Researcher: How does a small helical binder cover a patch of leucines, methionines and tyrosines while also accommodating the acidic side chains beside it? That is the problem posed by this site on a NifU-family SUF system FeS assembly protein from Candidatus Magasanikbacteria.

Target: MRLELPHSEIEAVYKEMILELFRHPLNKKIPKRYDVKRRGLNPSCGDEIEVMIAWEEGKLSDIGHQGQGCAISQAAASLITDYVKGKTATEILSITNTDMINMLGIPVSYTRIKCALLCLSTIQDALT

Starting 63-residue minibinder: PPMSEEDFRRELRRILEHMALAQRYVLRLVESGADPGRIRGAAFRAAIVFDNRLKRLLKKFNQ

A model of the two together, with the target as the first chain:
């Protein structure tokens, strides 16, 4: 089977996916219960996030995030908060910055890399 | 007001067409031997966006 998707069409699909997750975010809520709350700030762009994590039997059972930021940081928050559900702290700590960039799937400039990584780093900080 | 059946079909078609493009890209990554992390990221993103869009459409139609 051969995939014949043009580059410009792929790029448009990716941008639409980022906008979907920004406009209709996942897990942007305060969970009914949480064990840990952690704040993260990106002083370079002023993005701010707060994550709230609930644990059950050593696994992340629920997570919420609040805050404001650019489309990249908010789409990343949607992706990573959903991705970490059901994982242990060890598994979450093993998630790399490259894994986060791969989930976003678009080029992220050096000036936007911190925006893309804000939520992941905040979640991982909450575990330590 | 509730979404019409015509609007529902139109929006569903758009969602399915975008998902088909995303799936073809993931398949291209698999067939080209791309890094497993890239494949996992692309597959996860595609699944989550599709689910988010579909759930929102169904809520509008069922109102």
């Amino acid at each position: 089977m051969r995939l014949e998707l043009p580059h410009s069409e792929i790029e448009a699909v990716y941008k639409e996916m980022i906008l979907e997750l920004f406009r209709h975010p996942l897990n942007k809520k305060i969970p009914k219960r949480y064990d840990v709350k952690r704040r993260g700030l990106n002083p370079s762009c002023g993005d701010e996030i707060e994550v709230m994590i609930a644990w059950e039997e050593g696994k992340l059972s629920d997570i919420g995030h609040q805050g404001q930021g650019c489309a990249i940081s908010q789409a990343a928050a949607s992706l990573i908060t959903d991705y970490v559900k059901g994982k242990t702290a060890t598994e979450i700590l093993s998630i790399t910055n490259t894994d986060m960039i791969n989930m976003l799937g678009i080029p992220v400039s050096y000036t936007r890399i911190k925006c893309a990584l804000l939520c992941l780093s905040t979640i991982q900080d909450a575990l330590t | 007001p509730p979404m019409s059946e015509e609007d529902f079909r139109r929006e569903l078609r758009r969602i399915l067409e975008h998902m088909a493009l995303a799936q073809r890209y993931v398949l291209r990554l698999v067939e080209s031997g791309a890094d497993p992390g890239r494949i996992r990221g692309a597959a996860f993103r595609a699944a989550i966006v599709f689910d988010n869009r579909l759930k929102r459409l169904l809520k509008k139609f069922n109102q």

Modeller: All the structures and binding effects here are computed, not measured. Each variant is compared with the parent sequence, the best design up to that point.

Researcher: What is the verdict on R56N, in the binder's second helix?

Modeller: Predicted to be strongly detrimental. R56 forms a salt bridge with target E20 and lies against target H24. Asparagine still touches H24, but is short and uncharged, and the lost bridge probably explains the drop.

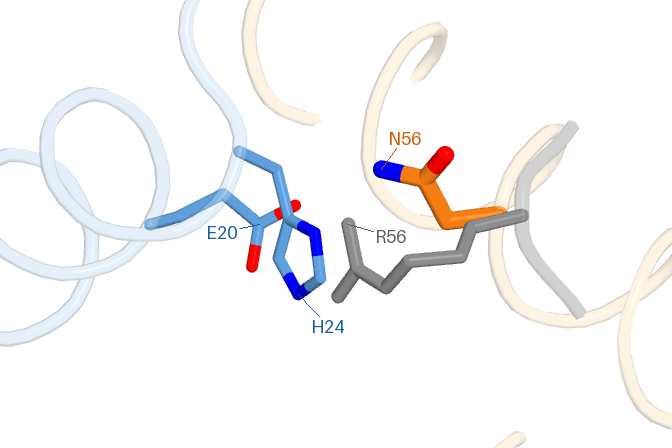
R56N beside target E20 and H24, with the old side chain gray, the new one orange and target residues blue. Throughout, dashed lines are the polar contacts of just the one model drawn; the text follows the consensus of the predictions, so the two can differ.

Researcher: How do R28K in the first helix and F44H, R45N and R56D in the second change binding?

Modeller: They erode predicted binding severely, leaving no reliable pose. In the parent sequence, R28 hydrogen-bonds to the backbone of target L5, while F44 and R45 cover the hydrophobic patch around target L79. Making that region more polar and putting an acid near target E20 could both hurt, but the effects cannot be separated.

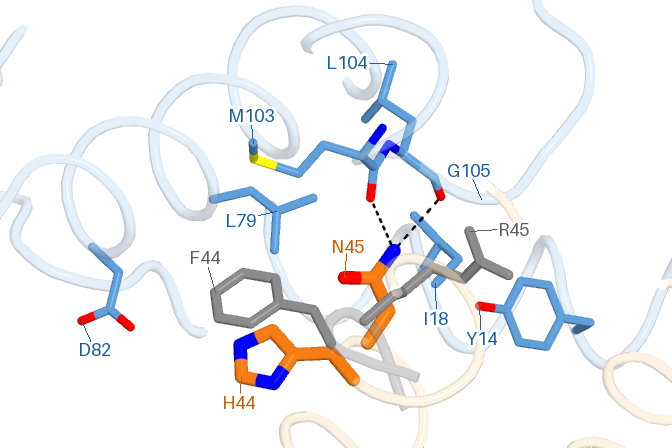
R45N and F44H with target Y14, L79, D82, M103 and L104.

Researcher: Does N52V, in the second helix, strengthen binding?

Modeller: No, predicted binding gets much weaker. Valine keeps the packing on target L26 but cannot make asparagine's hydrogen bonds to target E20 and the H24 backbone. New contacts elsewhere do not compensate, suggesting that this position needs a hydrogen-bonding group.

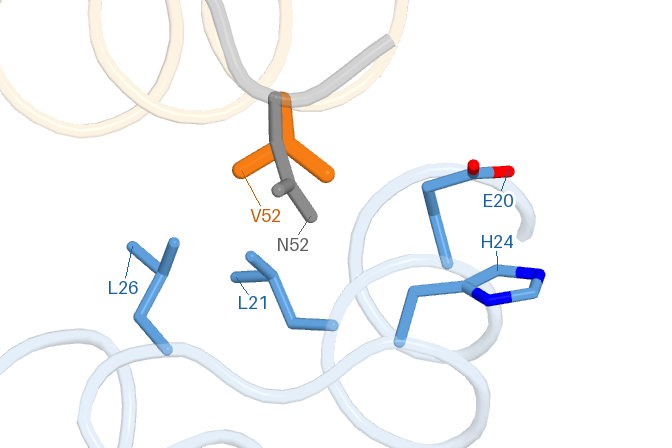
N52V with target E20, H24 and L26.

Researcher: Is the binder improved by R56S?

Modeller: It appears not; predicted binding worsens sharply, with no dependable pose. Like asparagine, serine lacks the reach and charge that arginine uses to pair with target E20.

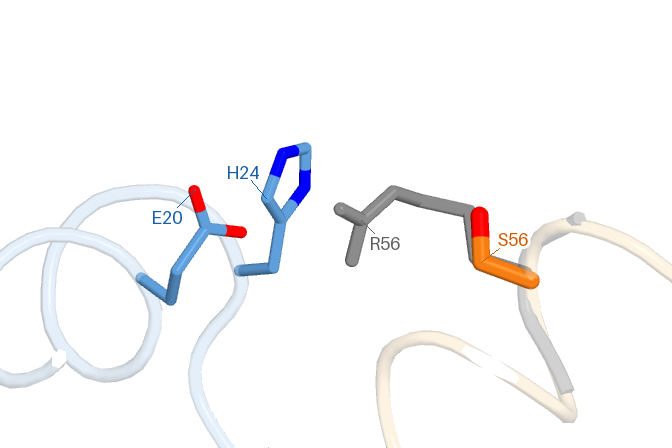
R56S with target E20 and H24.

Researcher: Your verdict on D35V, in the loop between the binder's helices?

Modeller: Highly detrimental in the prediction, and no convincing complex forms. D35 has no steady contact with the target, so the interface does not explain this. Aspartate may help stabilize the binder's own turn.

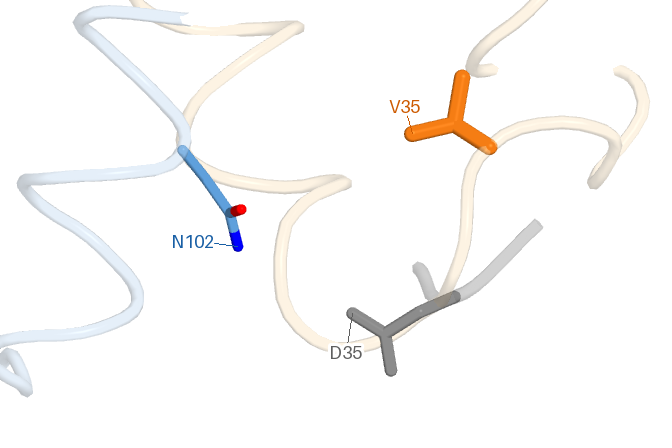
D35V, laid onto the parent pose, with target N102.

Researcher: What does R45K do to binding?

Modeller: It greatly erodes modelled binding. Arginine hydrogen-bonds to target Y14 and the backbone of N102, M103 and L104. Lysine still packs on target M17, L79 and L104, but of those bonds keeps only the one to L104. It plausibly leaves a charge poorly satisfied in hydrophobic surroundings.

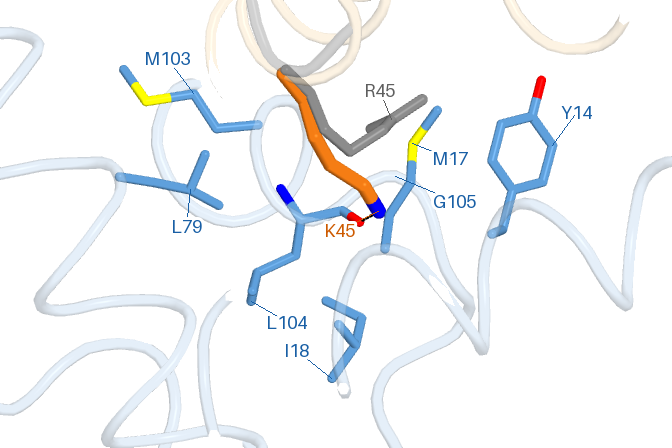
R45K with target Y14, M17, L79, M103 and L104.

Researcher: Does R53E, in the second helix, strengthen binding?

Modeller: No, binding is predicted to be far weaker, and the pose becomes uncertain. R53 pairs with target E20 and hydrogen-bonds to the E16 backbone. A glutamate here would probably be repelled by both acids.

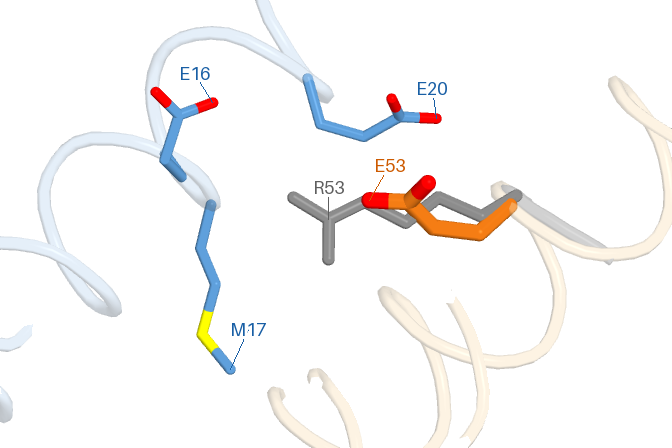
R53E, laid onto the parent pose, with target E16, M17 and E20.

Researcher: Is the binder improved by combining Y25N and R28N, in the first helix, with N52H and R56G?

Modeller: It appears not; computed binding worsens. N25 hydrogen-bonds to target Y14 but gives up tyrosine's packing on I10, and N28 only grazes target E4. H52 keeps the bond to the target's H24 backbone, though not to E20. G56 loses the E20 salt bridge, a likely contributor given the earlier mutations there.

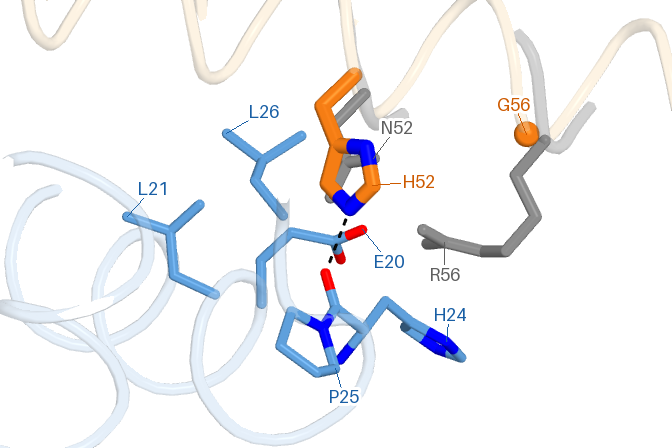
N52H and R56G with target E20, H24 and L26.

Researcher: And the verdict on R53K?

Modeller: Beneficial, by prediction. Lysine still rests on target E20, but trades arginine's salt bridge there and its backbone bond to E16 for a salt bridge with the E16 side chain. Its compact, flexible tip may fit better between these acids. R53K joins the parent sequence.

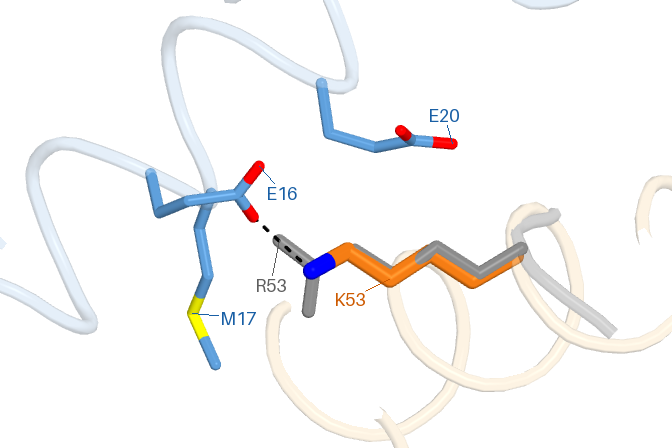
R53K with target E16, M17 and E20.

Researcher: How is binding changed by R24Q in the first helix, plus R38L, V49W and K53G in the second?

Modeller: Predicted binding falls steeply, with no trustworthy pose. R24 and R38 only brush the target. V49, however, nestles against target M17, E20 and L21, where tryptophan may be too bulky, and glycine removes the bridge to target E16. Either could be responsible.

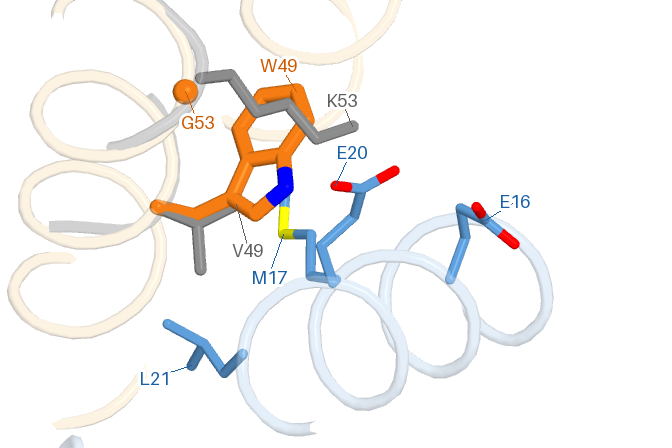
V49W and K53G with target E16, M17, E20 and L21.

Researcher: Do H18V, Y25L and R28N, all in the first helix, strengthen binding together with N52I?

Modeller: No, modelled binding gets far weaker and the binder finds no settled placement. H18 and R28 are marginal in this parent sequence, whereas Y25 covers target I10 and Y14. Isoleucine, like valine, cannot supply the hydrogen bonds of N52, though its share of the loss is unknown.

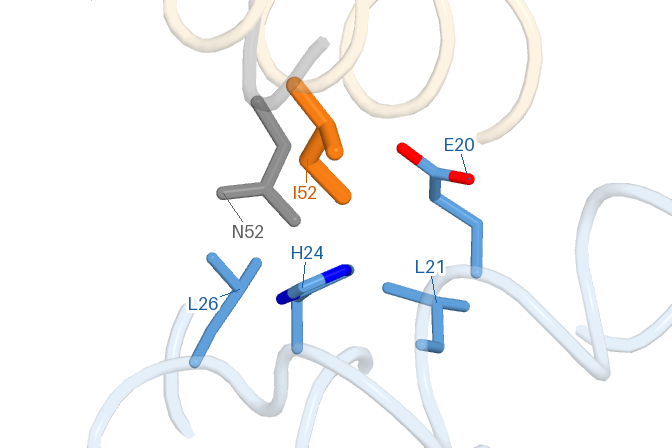
N52I with target E20, L21, H24 and L26.

Researcher: Is the binder improved by L21I in the first helix, with A42N, R45L and N52H in the second?

Modeller: It appears so; predicted binding improves. I21 extends leucine's contact with target V13 to E9 and I10. Where alanine barely reached the target, N42 hydrogen-bonds to Y14. L45 abandons arginine's backbone bonds but packs on target Y14, M17 and L79, with no charge to satisfy, unlike lysine. H52 retains the target's H24 backbone and L26. Elsewhere, binder F50 meets target M17, and K53 also bridges to target E20. No single mutation can take the credit, and all four enter the parent sequence.

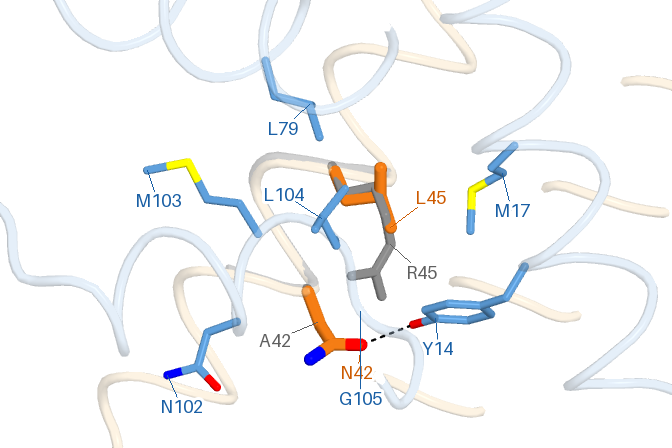
R45L and A42N with target Y14, M17, L79 and L104.

Researcher: What is the verdict on S32N, in the first helix, with V49Y, F50Y and K53Q?

Modeller: Very detrimental, as modelled. Binder position 32 stays clear of the target. Y49 loses valine's contact with target L21, and Y50 loses phenylalanine's with M17. Q53 hydrogen-bonds to target E20 but cannot replace lysine's salt bridges. Poorer packing and lost charge probably both matter.

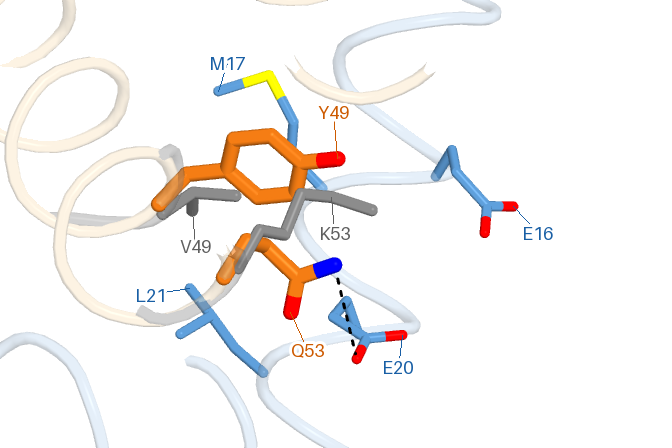
V49Y and K53Q with target E16, M17, E20 and L21.

Researcher: How do I21K, R24E, F44R and L45A affect binding?

Modeller: They erode it heavily in the prediction. K21 only skims target V13, and E24 loses arginine's contact with target L5. R44 keeps target Y83 but releases L79 and M103, while A45 touches M103 instead of Y14, M17 and L79. Together they strip away much of the hydrophobic contact, the likely cause.

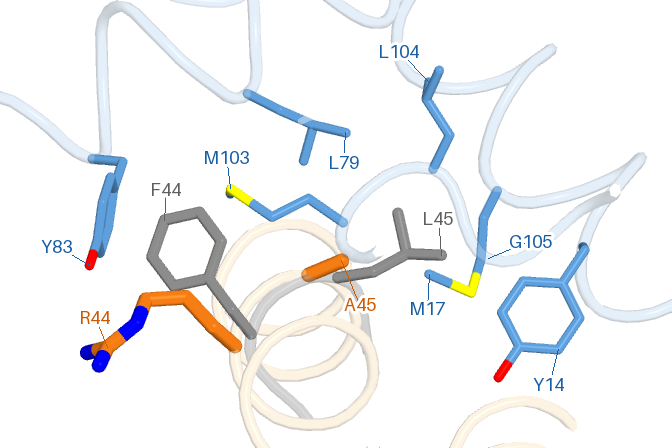
L45A and F44R with target Y14, M17, L79, Y83 and M103.

Researcher: Does R38K strengthen binding?

Modeller: No, predicted binding stays about the same. Both side chains are positive and make only glancing contact with target N102. The parent sequence keeps R38.

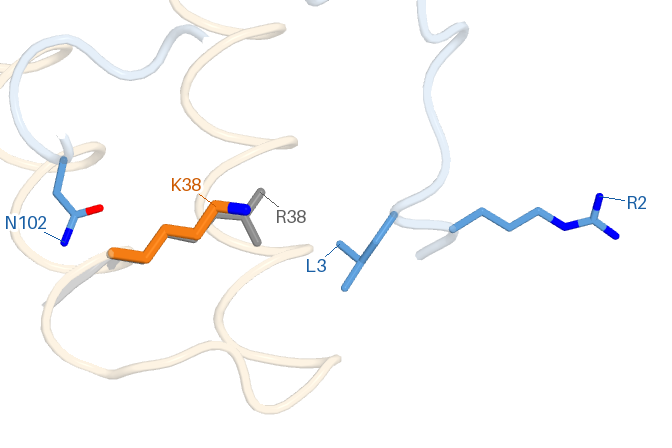
R38K with target R2, L3 and N102.

Researcher: Is the binder improved by D51P, in the second helix?

Modeller: It appears not; predicted binding hardly changes. Neither residue steadily contacts the target, although binder I48 gains packing on target D82. Proline usually strains a helix, so this tolerance deserves caution. D51 stays.

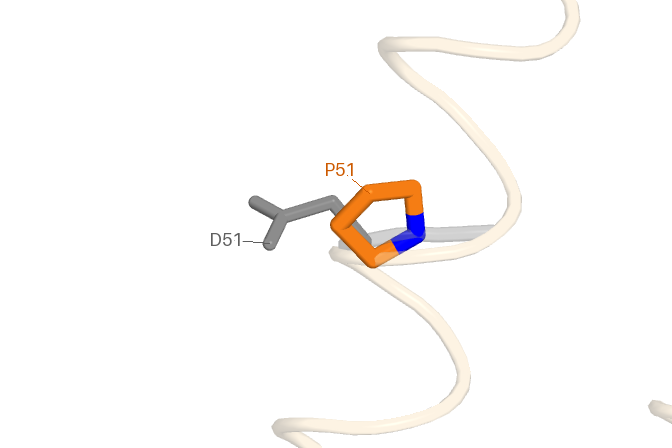
D51P, with no target residue close enough to be drawn.

Researcher: Which design comes out best overall?

Modeller: The one carrying L21I, A42N, R45L, N52H and R53K. Its modelled interface is confident, and it is predicted to bind far better than the start.

Best design: PPMSEEDFRRELRRILEHMAIAQRYVLRLVESGADPGRIRGNAFLAAIVFDHKLKRLLKKFNQ

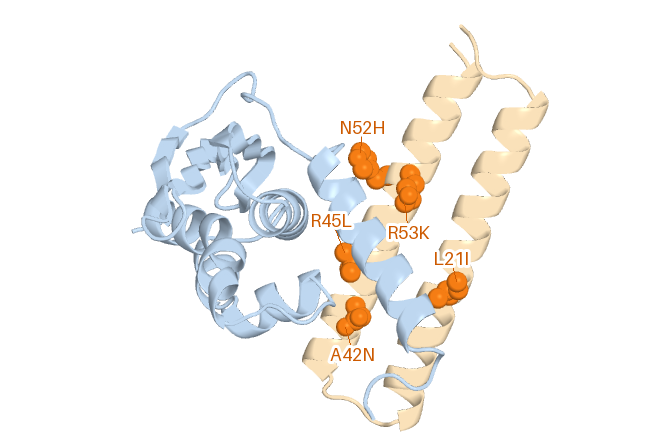
The final complex, with the target pale blue, the binder pale orange and side chains that differ from the start as orange spheres.

Researcher: So what does this target want from a binder?

Modeller: The predictions favor a hydrophobic center with polar and positive side chains around it. Binder F44, L45, V49 and F50 cover target Y14, M17, L21, L79, Y83 and M103, while binder I21 and Y25 pack around target I10. Binder N42 hydrogen-bonds to target Y14, and position 52 needs a donor, asparagine or histidine, for the target's H24 backbone. Several of these preferences rest on combined mutations. The clearest single-mutation evidence favors lysine at binder position 53 and arginine at 56, facing target E16 and E20.

The predictions argue against acidic or neutral replacements at those two positions, valine or isoleucine at 52, lysine at 45 and valine in place of loop residue D35. More tentatively, they also disfavor large aromatics at 49 and shrinking or charging the hydrophobic center.